Nanobody variants against a Brachybacterium macrolide ABC transporter ATP-binding protein

The surface covered by the nanobody was a mixture of helix, strand and loop, with hydrophobic side chains lying among exposed backbone groups and scattered charges. It belonged to a macrolide ABC transporter ATP-binding protein from Brachybacterium. All structures were modelled, and every statement about binding is a prediction drawn from those models, not a measurement.

Target sequence: MTAASTRRERASTTSGSAPVIDLHGVRVSYGHDPALRGIDLQIAAGEQVAVMGPSGCGKSTLLHVLAGVLDADEGTRQVLGEELGALREKDRAQLRLARMGMIFQFGDLIGELTLAENLSLPLQLLGGRPARIRAEVEAMLERLGLGEVAGRRAAQVSGGQAQRAAVGRALIHQPALLLADEPTGALDTVAADTVMDALMETVTEQGTTLVVVTHDNRVAAHLDRLVSMRDGELVS

Starting nanobody sequence: QVQLQESGGGLVQAGGSLRLSCAASGSTLDPSNTTWYRQAPGKQREWVATMAFIDTAVYASSVEGRFTLSRDNAKNTVYLQMNSLKPEDTAVYYCNLQTRKGMYWGQGTQVTVSS

Structure prediction before any mutation:
């Protein structure tokens, strides 16, 4: 980039067009078994992207790399303006807490806590005031249709209720990026539709960048962009 | 399959410290919650602490301020640092790993706190 042109173009690009996700040549192996075989992927702010493929194709590995939980063997991972490979573990953990939401098929909620307590966690860890946290959690639970079960332990509610609560916890702190791994894969069709409706309504309202990995075309149909994956590679 | 290896239990005097480890092996790197439970003789299993996937640690009120969870991603291990131990902390401590593919338990490690 030339000095003058570079400053103008760099400033213009930085002011609002930088991708939220920018992967180049990302590779991951478990021992000698490759899981990701050179992933190139760019996702703009506010995009809602489905990554589709058969079981075992590397979808969950891709999400772990994006979350900074799993290191890449090769390539670069710019996520939310940070090169994840260059961050210390505590800085990656803070990025996940402050800037990301995550939804998984199992193990999202702490079963011994109530739904309200589960939703409170991100705001508490970010140093929110108790009265404000209580108000925001109550409002989110009401939006999710969970007001009457807010005081129930997560282990004692239906799978659909638990998963709607997981949506709420992932979004209560208004993250810039939401990563969802088969968010409705354990649910019957009706419960899955309810969860997806709640997820998409909240994500759209907040302007959150969304990445969903799924094998289900019904889930993918909710999203703006489809990316196919096979044997650790993206297939346009 | 995922296998859990617990270690670090033993006998310690009141006021002492122990560090328990829960090391996961196998081919899974799925997001997971790691939970410690304990069971004293004649009592029901009690929740102690959970390390959630997003590095959120949550503690039962009986141990808050004394116990600390940490995670070492390179070793796929979660640690429970137990300080200021009391005789009522005496129990078998169990590690539980909840993943997308299922729930896994370790065999337990005995912690005994003498006065």
């Amino acid at each position: 980039m030339t000095a003058a042109s570079t400053r103008r173009e760099r400033a213009s690009t930085t002011s609002g067009s930088a991708p939220v996700i920018d992967l180049h040549g990302v590779r991951v192996s478990y021992g000698h078994d490759p899981a990701l075989r050179g992933i190139d992927l760019q996702i703009a702010a506010g995009e809602q992207v489905a990554v589709m493929g058969p079981s075992g194709c590397g979808k969950s590995t891709l999400l772990h790399v994006l979350a900074g939980v799993l290191d890449a063997d090769e390539g670069t991972r710019q996520v939310l303006g940070e090169e994840l490979g260059a961050l210390r573990e505590k800085d990656r953990a803070q990025l996940r807490l402050a800037r990301m939401g995550m939804i998984f098929q199992f193990g999202d909620l702490i079963g011994e806590l109530t739904l309200a307590e589960n939703l409170s966690l991100p705001l508490q860890l970010l140093g929110g005031r108790p009265a404000r946290i209580r108000a925001e959690v109550e409002a989110m639970l009401e939006r999710l249709g969970l007001g009457e079960v807010a005081g129930r332990r997560a282990a004692q509610v239906s799978g659909g209720q638990a998963q709607r609560a997981a949506v709420g916890r992932a979004l209560i702190h208004q993250p810039a990026l939401l990563l969802a791994d088969e968010p409705t894969g354990a649910l019957d069709t009706v419960a899955a539709d309810t969860v997806m409706d709640a997820l998409m309504e909240t994500v759209t309202e907040q302007g959150t960048t969304l990445v969903v990995v799924t094998h289900d075309n019904r889930v993918a149909a909710h999203l703006d962009r489809l990316v196919s994956m096979r044997d650790g590679e993206l297939v346009s | 399959q995922v296998q859990l290896q617990e270690s670090g239990g033993g006998l310690v005097q009141a006021g002492g410290s122990l560090r328990l480890s829960c090391a996961a092996s196998g081919s899974t790197l799925d997001p997971s919650n790691t939970t410690w439970y304990r069971q004293a003789p004649g009592k029901q299993r009690e929740w102690v602490a959970t390390m959630a996937f997003i590095d959120t640690a949550v503690y039962a009120s009986s141990v808050e301020g004394r116990f600390t969870l940490s995670r070492d991603n390179a070793k796929n291990t979660v640690y429970l640092q137990m300080n200021s131990l009391k005789p009522e902390d005496t129990a078998v401590y169990y590690c539980n790993l909840q993943t997308r593919k299922g729930m896994y338990w370790g065999q337990g490690t005995q912690v005994t706190v003498s006065s």

Residues are numbered sequentially along each chain, not by an antibody scheme. At the start, the binder's CDR1 lay against target Tyr30, His64 and Gly107, and its CDR2 spanned target Met102, Phe104, Ile110 and Leu125. Framework Tyr37 and Trp47 met target Glu112, while CDR3 reached target Ser60 and Asp181. Every swap was in the binder, and each mutant was built on and compared with the best sequence so far, called the working design.

1. With D30E + V58P + R100L, computed binding went down. Binder Arg100 had formed a salt bridge with target Asp181 and a hydrogen bond with Ser60, neither of which a leucine side chain can make. Binder Val58 had rested on target Ile110 and Leu121, whereas Asp30 had only grazed target His64. The mutant could not be placed reliably, so its contacts were unknown.

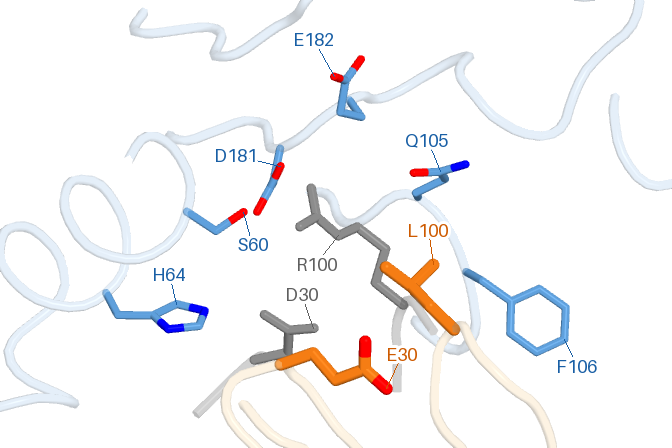
R100L and D30E near target Ser60, His64 and Asp181, with old side chains gray, new ones orange and target residues blue. Dashes in these pictures mark polar contacts in a single prediction; the description keeps to bonds found in a majority of the models.

2. L29T + I54M + T99I left computed binding about level. Binder Thr29 kept the leucine's contacts with target Tyr30 and His64 and added a hydrogen bond to Tyr30. Binder Met54 extended from target Met102 to Arg96, while Ile99 found no lasting partner. Binder Asn33 lost its bond to the target Gly107 backbone, perhaps offsetting the gains. The swaps were not kept.

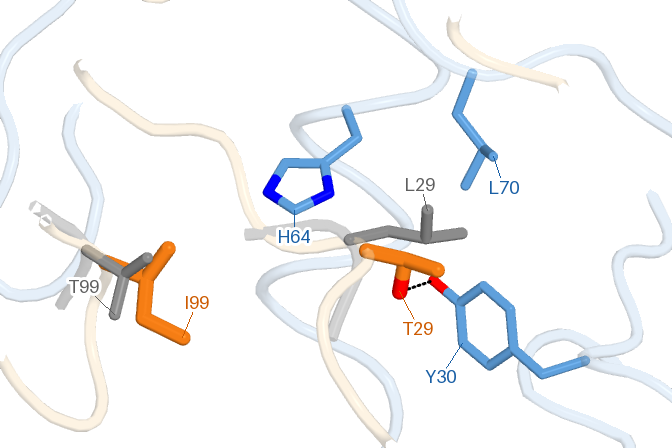
L29T and T99I with target Tyr30, His64 and Leu70.

3. Computed binding went down sharply for F53Y + I54S + R100D, and no dependable pose emerged. Binder Phe53 and Ile54 had covered a hydrophobic patch around target Met102, and both swaps added polarity there. Binder Asp100 also put a negative charge where arginine had paired with target Asp181. Any of these could have contributed.

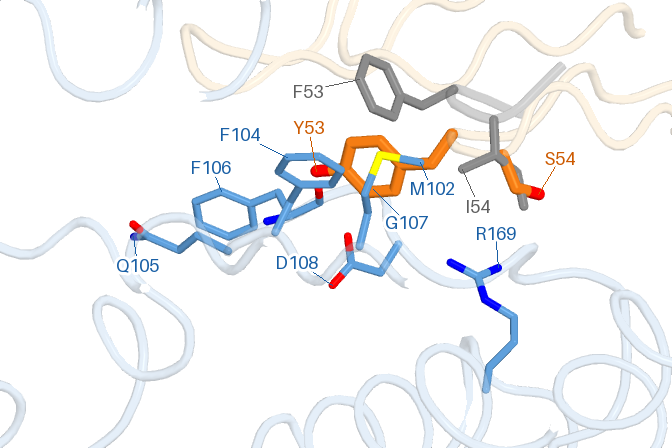
F53Y and I54S, laid onto the earlier design's pose, with target Met102, Phe104 and Arg169.

4. D30S + M103E made computed binding go up, and this mutant became the working design. The contacts explained little. Binder residue 30, in CDR1, went from brushing target His64 to brushing Val69, and residue 103, in CDR3, had no stable contact in either form. Binder Asn33 gained a hydrogen bond to the target Leu109 backbone, but Leu29 let go of target Tyr30 and His64, and Phe53 of target Val69.

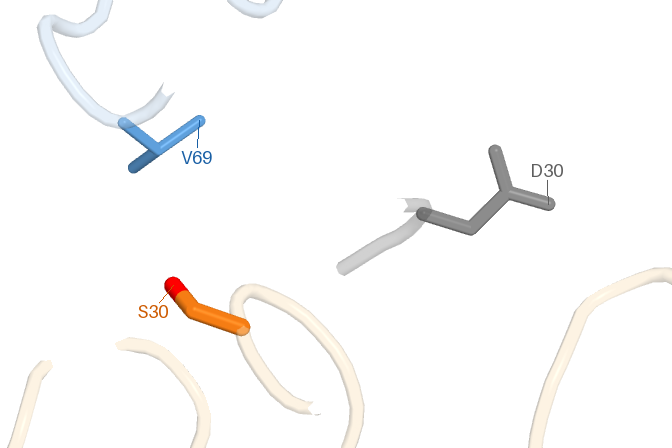
D30S near target Val69, with the old binder laid onto the new pose.

5. For N33S + F53Y, computed binding went down. Binder Asn33 had hydrogen-bonded to the backbone of target Gly107, Asp108 and Leu109, whereas the shorter serine scarcely reached Asp108. Binder Tyr53 still lay on target Met102 and bonded to its backbone, exchanging contact with Arg169 for Phe104 and Asp108. That new bond probably did not make up for the loss of the asparagine's amide.

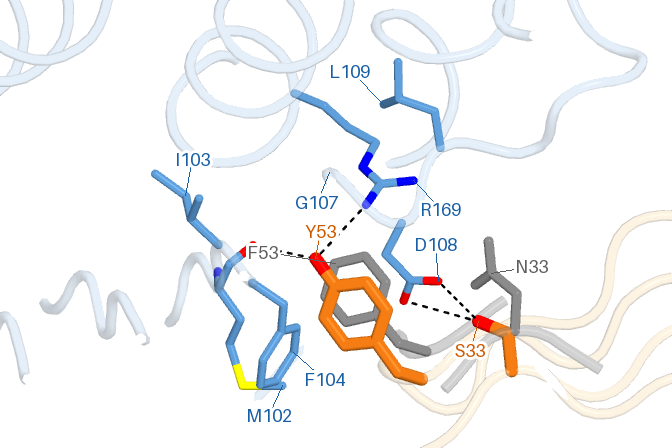
F53Y and N33S with target Met102, Phe104, Gly107, Asp108 and Leu109.

6. N33S + F53P + R100E sent computed binding down steeply. Binder Ser33 held only the backbone of target Gly107, and Pro53 touched target Phe104 in place of Met102 and Arg169. Binder Glu100 lay on target Phe106, without the arginine's links to Ser60 and Asp181, as might be expected of an acid near an acid. All three CDRs were altered, so the cost could not be divided.

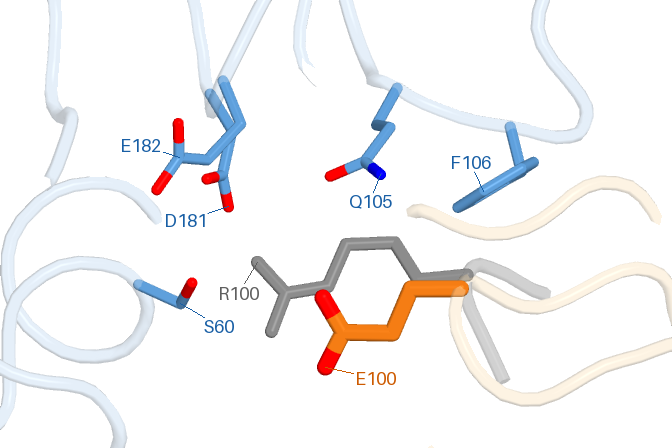
R100E with target Ser60, Gln105, Phe106 and Asp181.

7. Computed binding hardly moved with T56K + T99G. Binder Lys56 leaned on target Leu121 and Leu125 just as threonine had, presumably through the hydrocarbon part of its side chain. Binder Gly99 only skimmed target Phe106. The working design stayed as it was.

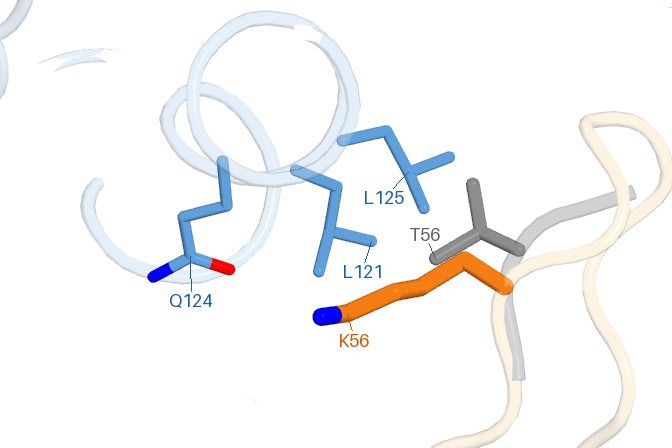
T56K with target Leu121, Gln124 and Leu125.

8. A52L + D55G + T56K drove computed binding up by a large margin, and all three CDR2 swaps were carried forward. Binder Leu52 packed against target Ile110, which alanine had hardly reached. Gly55 gave up a salt bridge with target Arg96 but also removed a negative charge from beside target Glu89. Binder Lys56 now lay along target Ala93, Leu97 and Leu125 and hydrogen-bonded to Gln94, while the binder Ile54 backbone bonded to target Arg96. Since T56K had brought no gain in mutant 7, the added bulk at 52 or the flexibility at 55 may have let the loop settle differently.

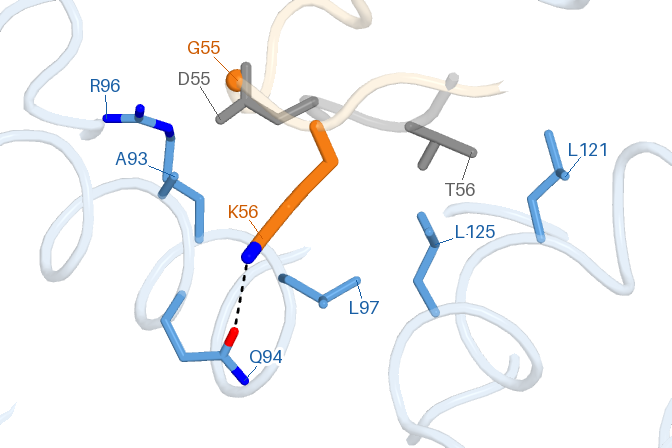
T56K and D55G with target Ala93, Gln94, Arg96, Leu97 and Leu125.

9. Under P31R + T99S, computed binding went down. Binder Pro31 had rested on target His64, and arginine both packed against and hydrogen-bonded to His64 and Tyr30. Binder Ser99 lost a faint contact with target Phe106. These contacts did not account for the decline, although removing proline may have loosened CDR1.

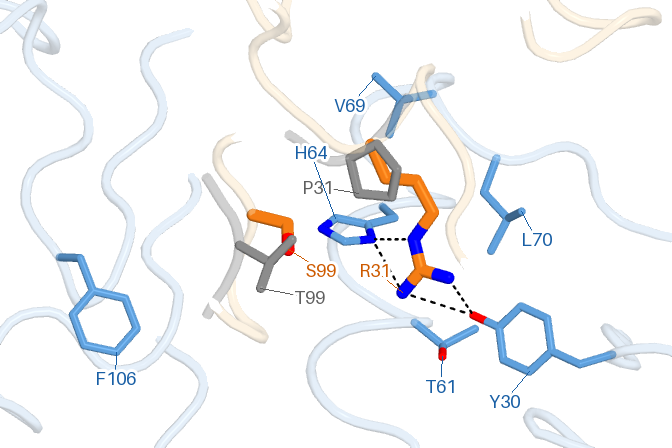
P31R and T99S with target Tyr30, His64 and Phe106.

10. T50M + L52M brought computed binding far down. Binder Thr50 and Leu52 had both sat against target Ile110, and the mutant gave no trustworthy pose. Methionine is hydrophobic too, so the difficulty may have been shape, with two long, flexible chains replacing branched ones around a single target residue.

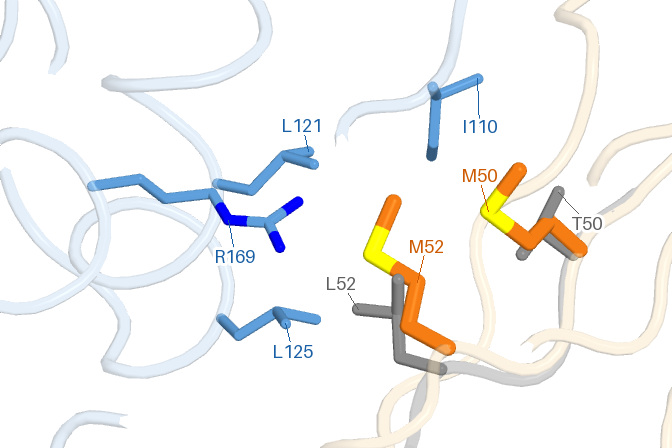
L52M and T50M, laid onto the earlier design's pose, with target Ile110, Leu121 and Leu125.

11. Computed binding went down markedly with N33I + E103Q. Binder Ile33 touched target Asp108 but could not reproduce the asparagine's hydrogen bond to its backbone. Binder residue 103 again had no steady partner, making position 33 the likelier cause. A new bond from binder Gln98 to the target Gly107 backbone, and relief of the like-charge approach between binder Arg71 and target Arg96, were evidently not enough.

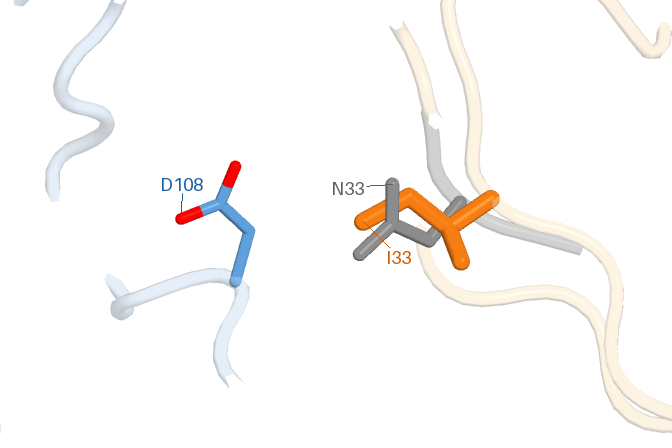
N33I beside target Asp108.

12. With I54V + T99G, computed binding went up, giving a new working design. The smaller binder Val54 retained its packing and backbone hydrogen bond with target Arg96 but no longer touched Leu97. Binder Gly99, like threonine, only grazed target Phe106. The gains appeared in CDR1, where Thr28 met target Tyr30, Ser32 met target Phe104 and Asn33 bonded to the target Gly107 backbone, although Pro31 left target His64. This suggested a small reseating of the binder, which could not be assigned to either swap.

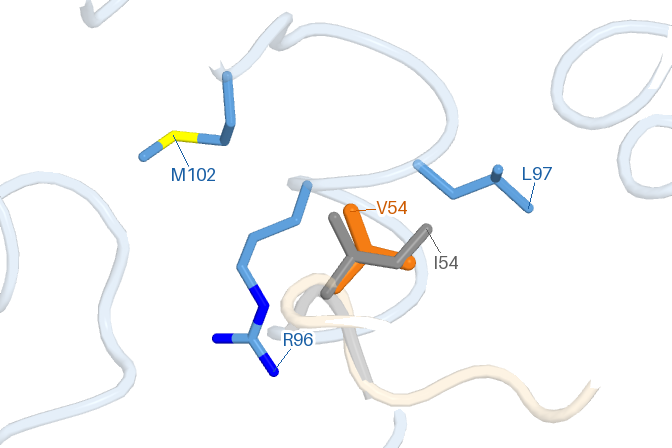
I54V with target Arg96, Leu97 and Met102.

13. F53S + V54H took computed binding a long way down. Binder Phe53 had contacted target His64, Ala67, Val69, Met102 and Phe104, and serine offered only a hydrogen bond to target Asp108. Binder His54 kept the contacts with target Arg96 and added Leu97, but the recent CDR1 gains vanished. Removing the ring from its largely hydrophobic site was the most plausible cause.

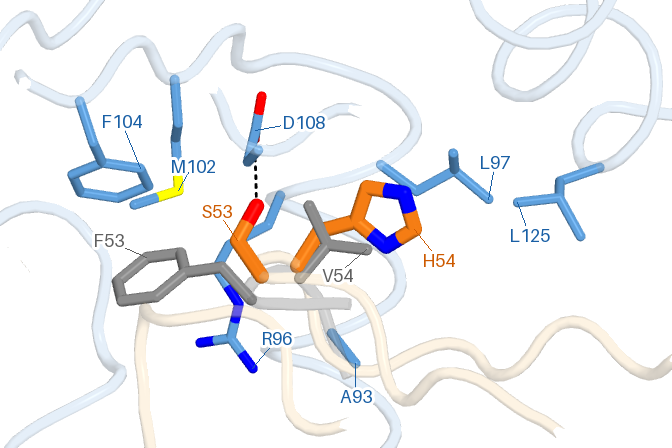
F53S and V54H with target Arg96, Leu97, Met102, Phe104 and Asp108.

14. For T28N + T50R + F53V, computed binding went down. Binder Val53 kept target Met102 and Phe104 but fell short of His64, Ala67 and Val69, and Asn28 had only a weak hold on target Tyr30. Binder Arg50 stayed on target Ile110 and bonded to the Leu109 backbone, yet nearby binder Val58 lost target Ile110 and Leu121. Reduced hydrophobic packing probably outweighed the new polar contacts.

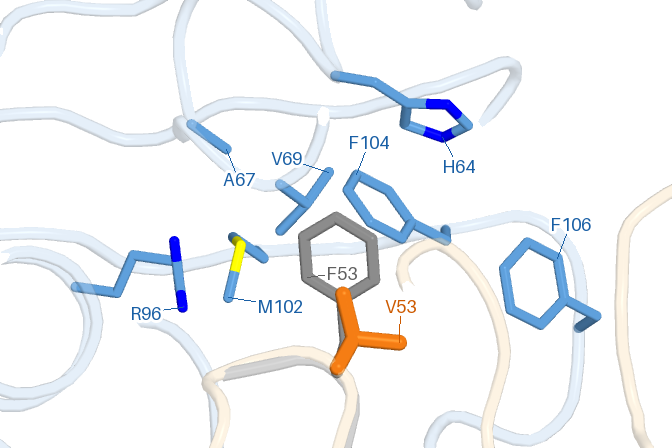
F53V with target His64, Ala67, Val69, Met102 and Phe104.

15. N33I + V54I pushed computed binding down heavily, and the pose became uncertain. Isoleucine at binder position 33 could not supply the side-chain hydrogen bond to target Gly107. Ile54, beside target Arg96, merely restored a residue present in earlier working designs, so suspicion fell mainly on N33I, as in mutant 11.

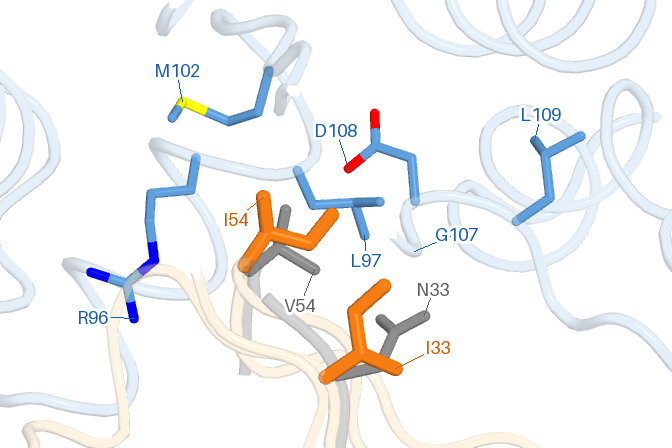
V54I and N33I, laid onto the earlier design's pose, with target Arg96, Gly107, Asp108 and Leu109.

16. Computed binding went down a great deal with G55R + V58Y + R100Q, and the binder shifted. Its Arg55 formed a salt bridge with target Glu89, but the neutral Gln100 lay on target Phe106, without the links to Ser60 and Asp181. The bulkier binder Tyr58 touched target Leu121 and Leu125 and no longer Ile110. Framework Tyr37 also lost its hydrogen bond to target Glu112, so the new charge pair came alongside widespread losses.

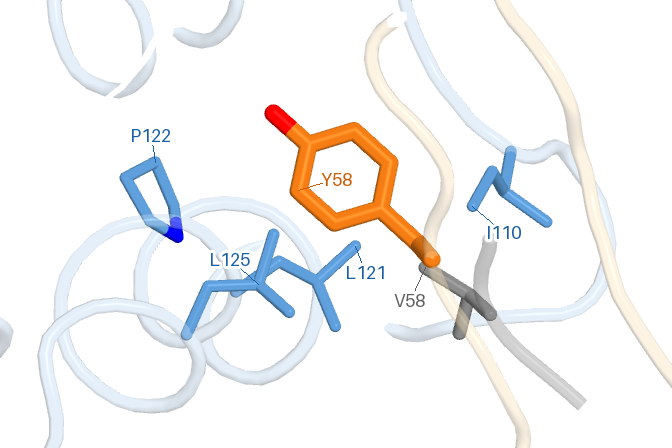
V58Y with target Ile110, Leu121, Pro122 and Leu125.

17. V54I + K56S + Q98F likewise sent computed binding far down. The binder changed position: its residue 54 went from target Arg96 to Leu123 and Arg132, residue 56 from target Leu97 and Leu125 to the Leu126 backbone, and residue 98 from target Gly107 to Ala176. The bond from binder Tyr37 to target Glu112 was lost. The new contacts probably reflected displacement more than any fit of the new side chains.

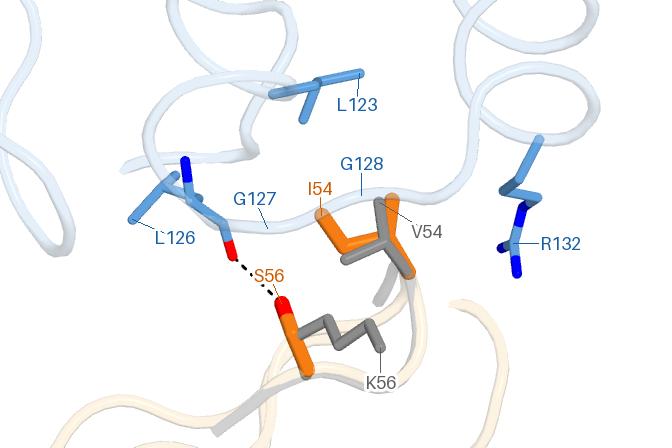
V54I and K56S with target Leu123, Leu126 and Arg132, the old binder laid onto the new pose.

The best design overall was mutant 12, which carried D30S + A52L + I54V + D55G + T56K + T99G + M103E. Its computed binding was far above that of the starting nanobody, and its interface was predicted with confidence.

Final nanobody sequence: QVQLQESGGGLVQAGGSLRLSCAASGSTLSPSNTTWYRQAPGKQREWVATMLFVGKAVYASSVEGRFTLSRDNAKNTVYLQMNSLKPEDTAVYYCNLQGRKGEYWGQGTQVTVSS

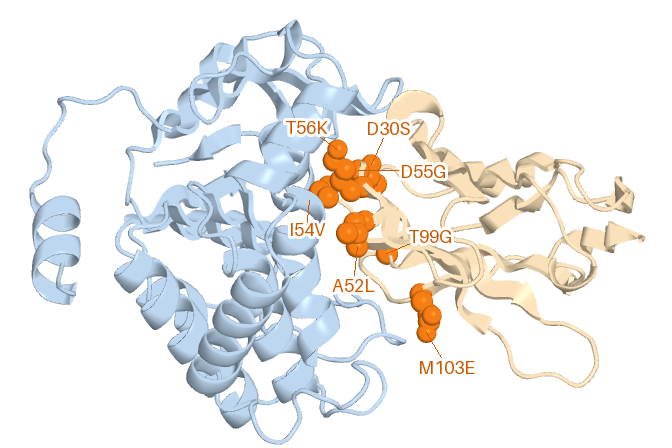
The whole final complex, with the target pale blue, the binder pale orange and side chains that differ from the start as orange spheres.

Because swaps were always tested in groups, preferences at single positions remained inferences. The predictions favored three binder residues in particular: Phe53 on the patch around target Val69, Met102 and Phe104, the Asn33 amide against the backbone near target Gly107, and positively charged Arg100 at target Ser60 and Asp181. Computed binding went down in every mutant that replaced one of them.

Around these, the predictions favored branched side chains of modest size at binder positions 50, 52 and 58 against target Ile110, with framework Tyr37 and Trp47 at target Glu112. Along the target helix bearing Arg96 and Leu97, they favored binder Val54, Gly55 and Lys56 in the company of Leu52. They argued against smaller or more polar residues at binder position 53, serine or isoleucine at 33, neutral or acidic residues at 100, and long or bulky side chains at 50 and 58. New hydrogen bonds or salt bridges did not raise computed binding when they came with the loss of these core contacts.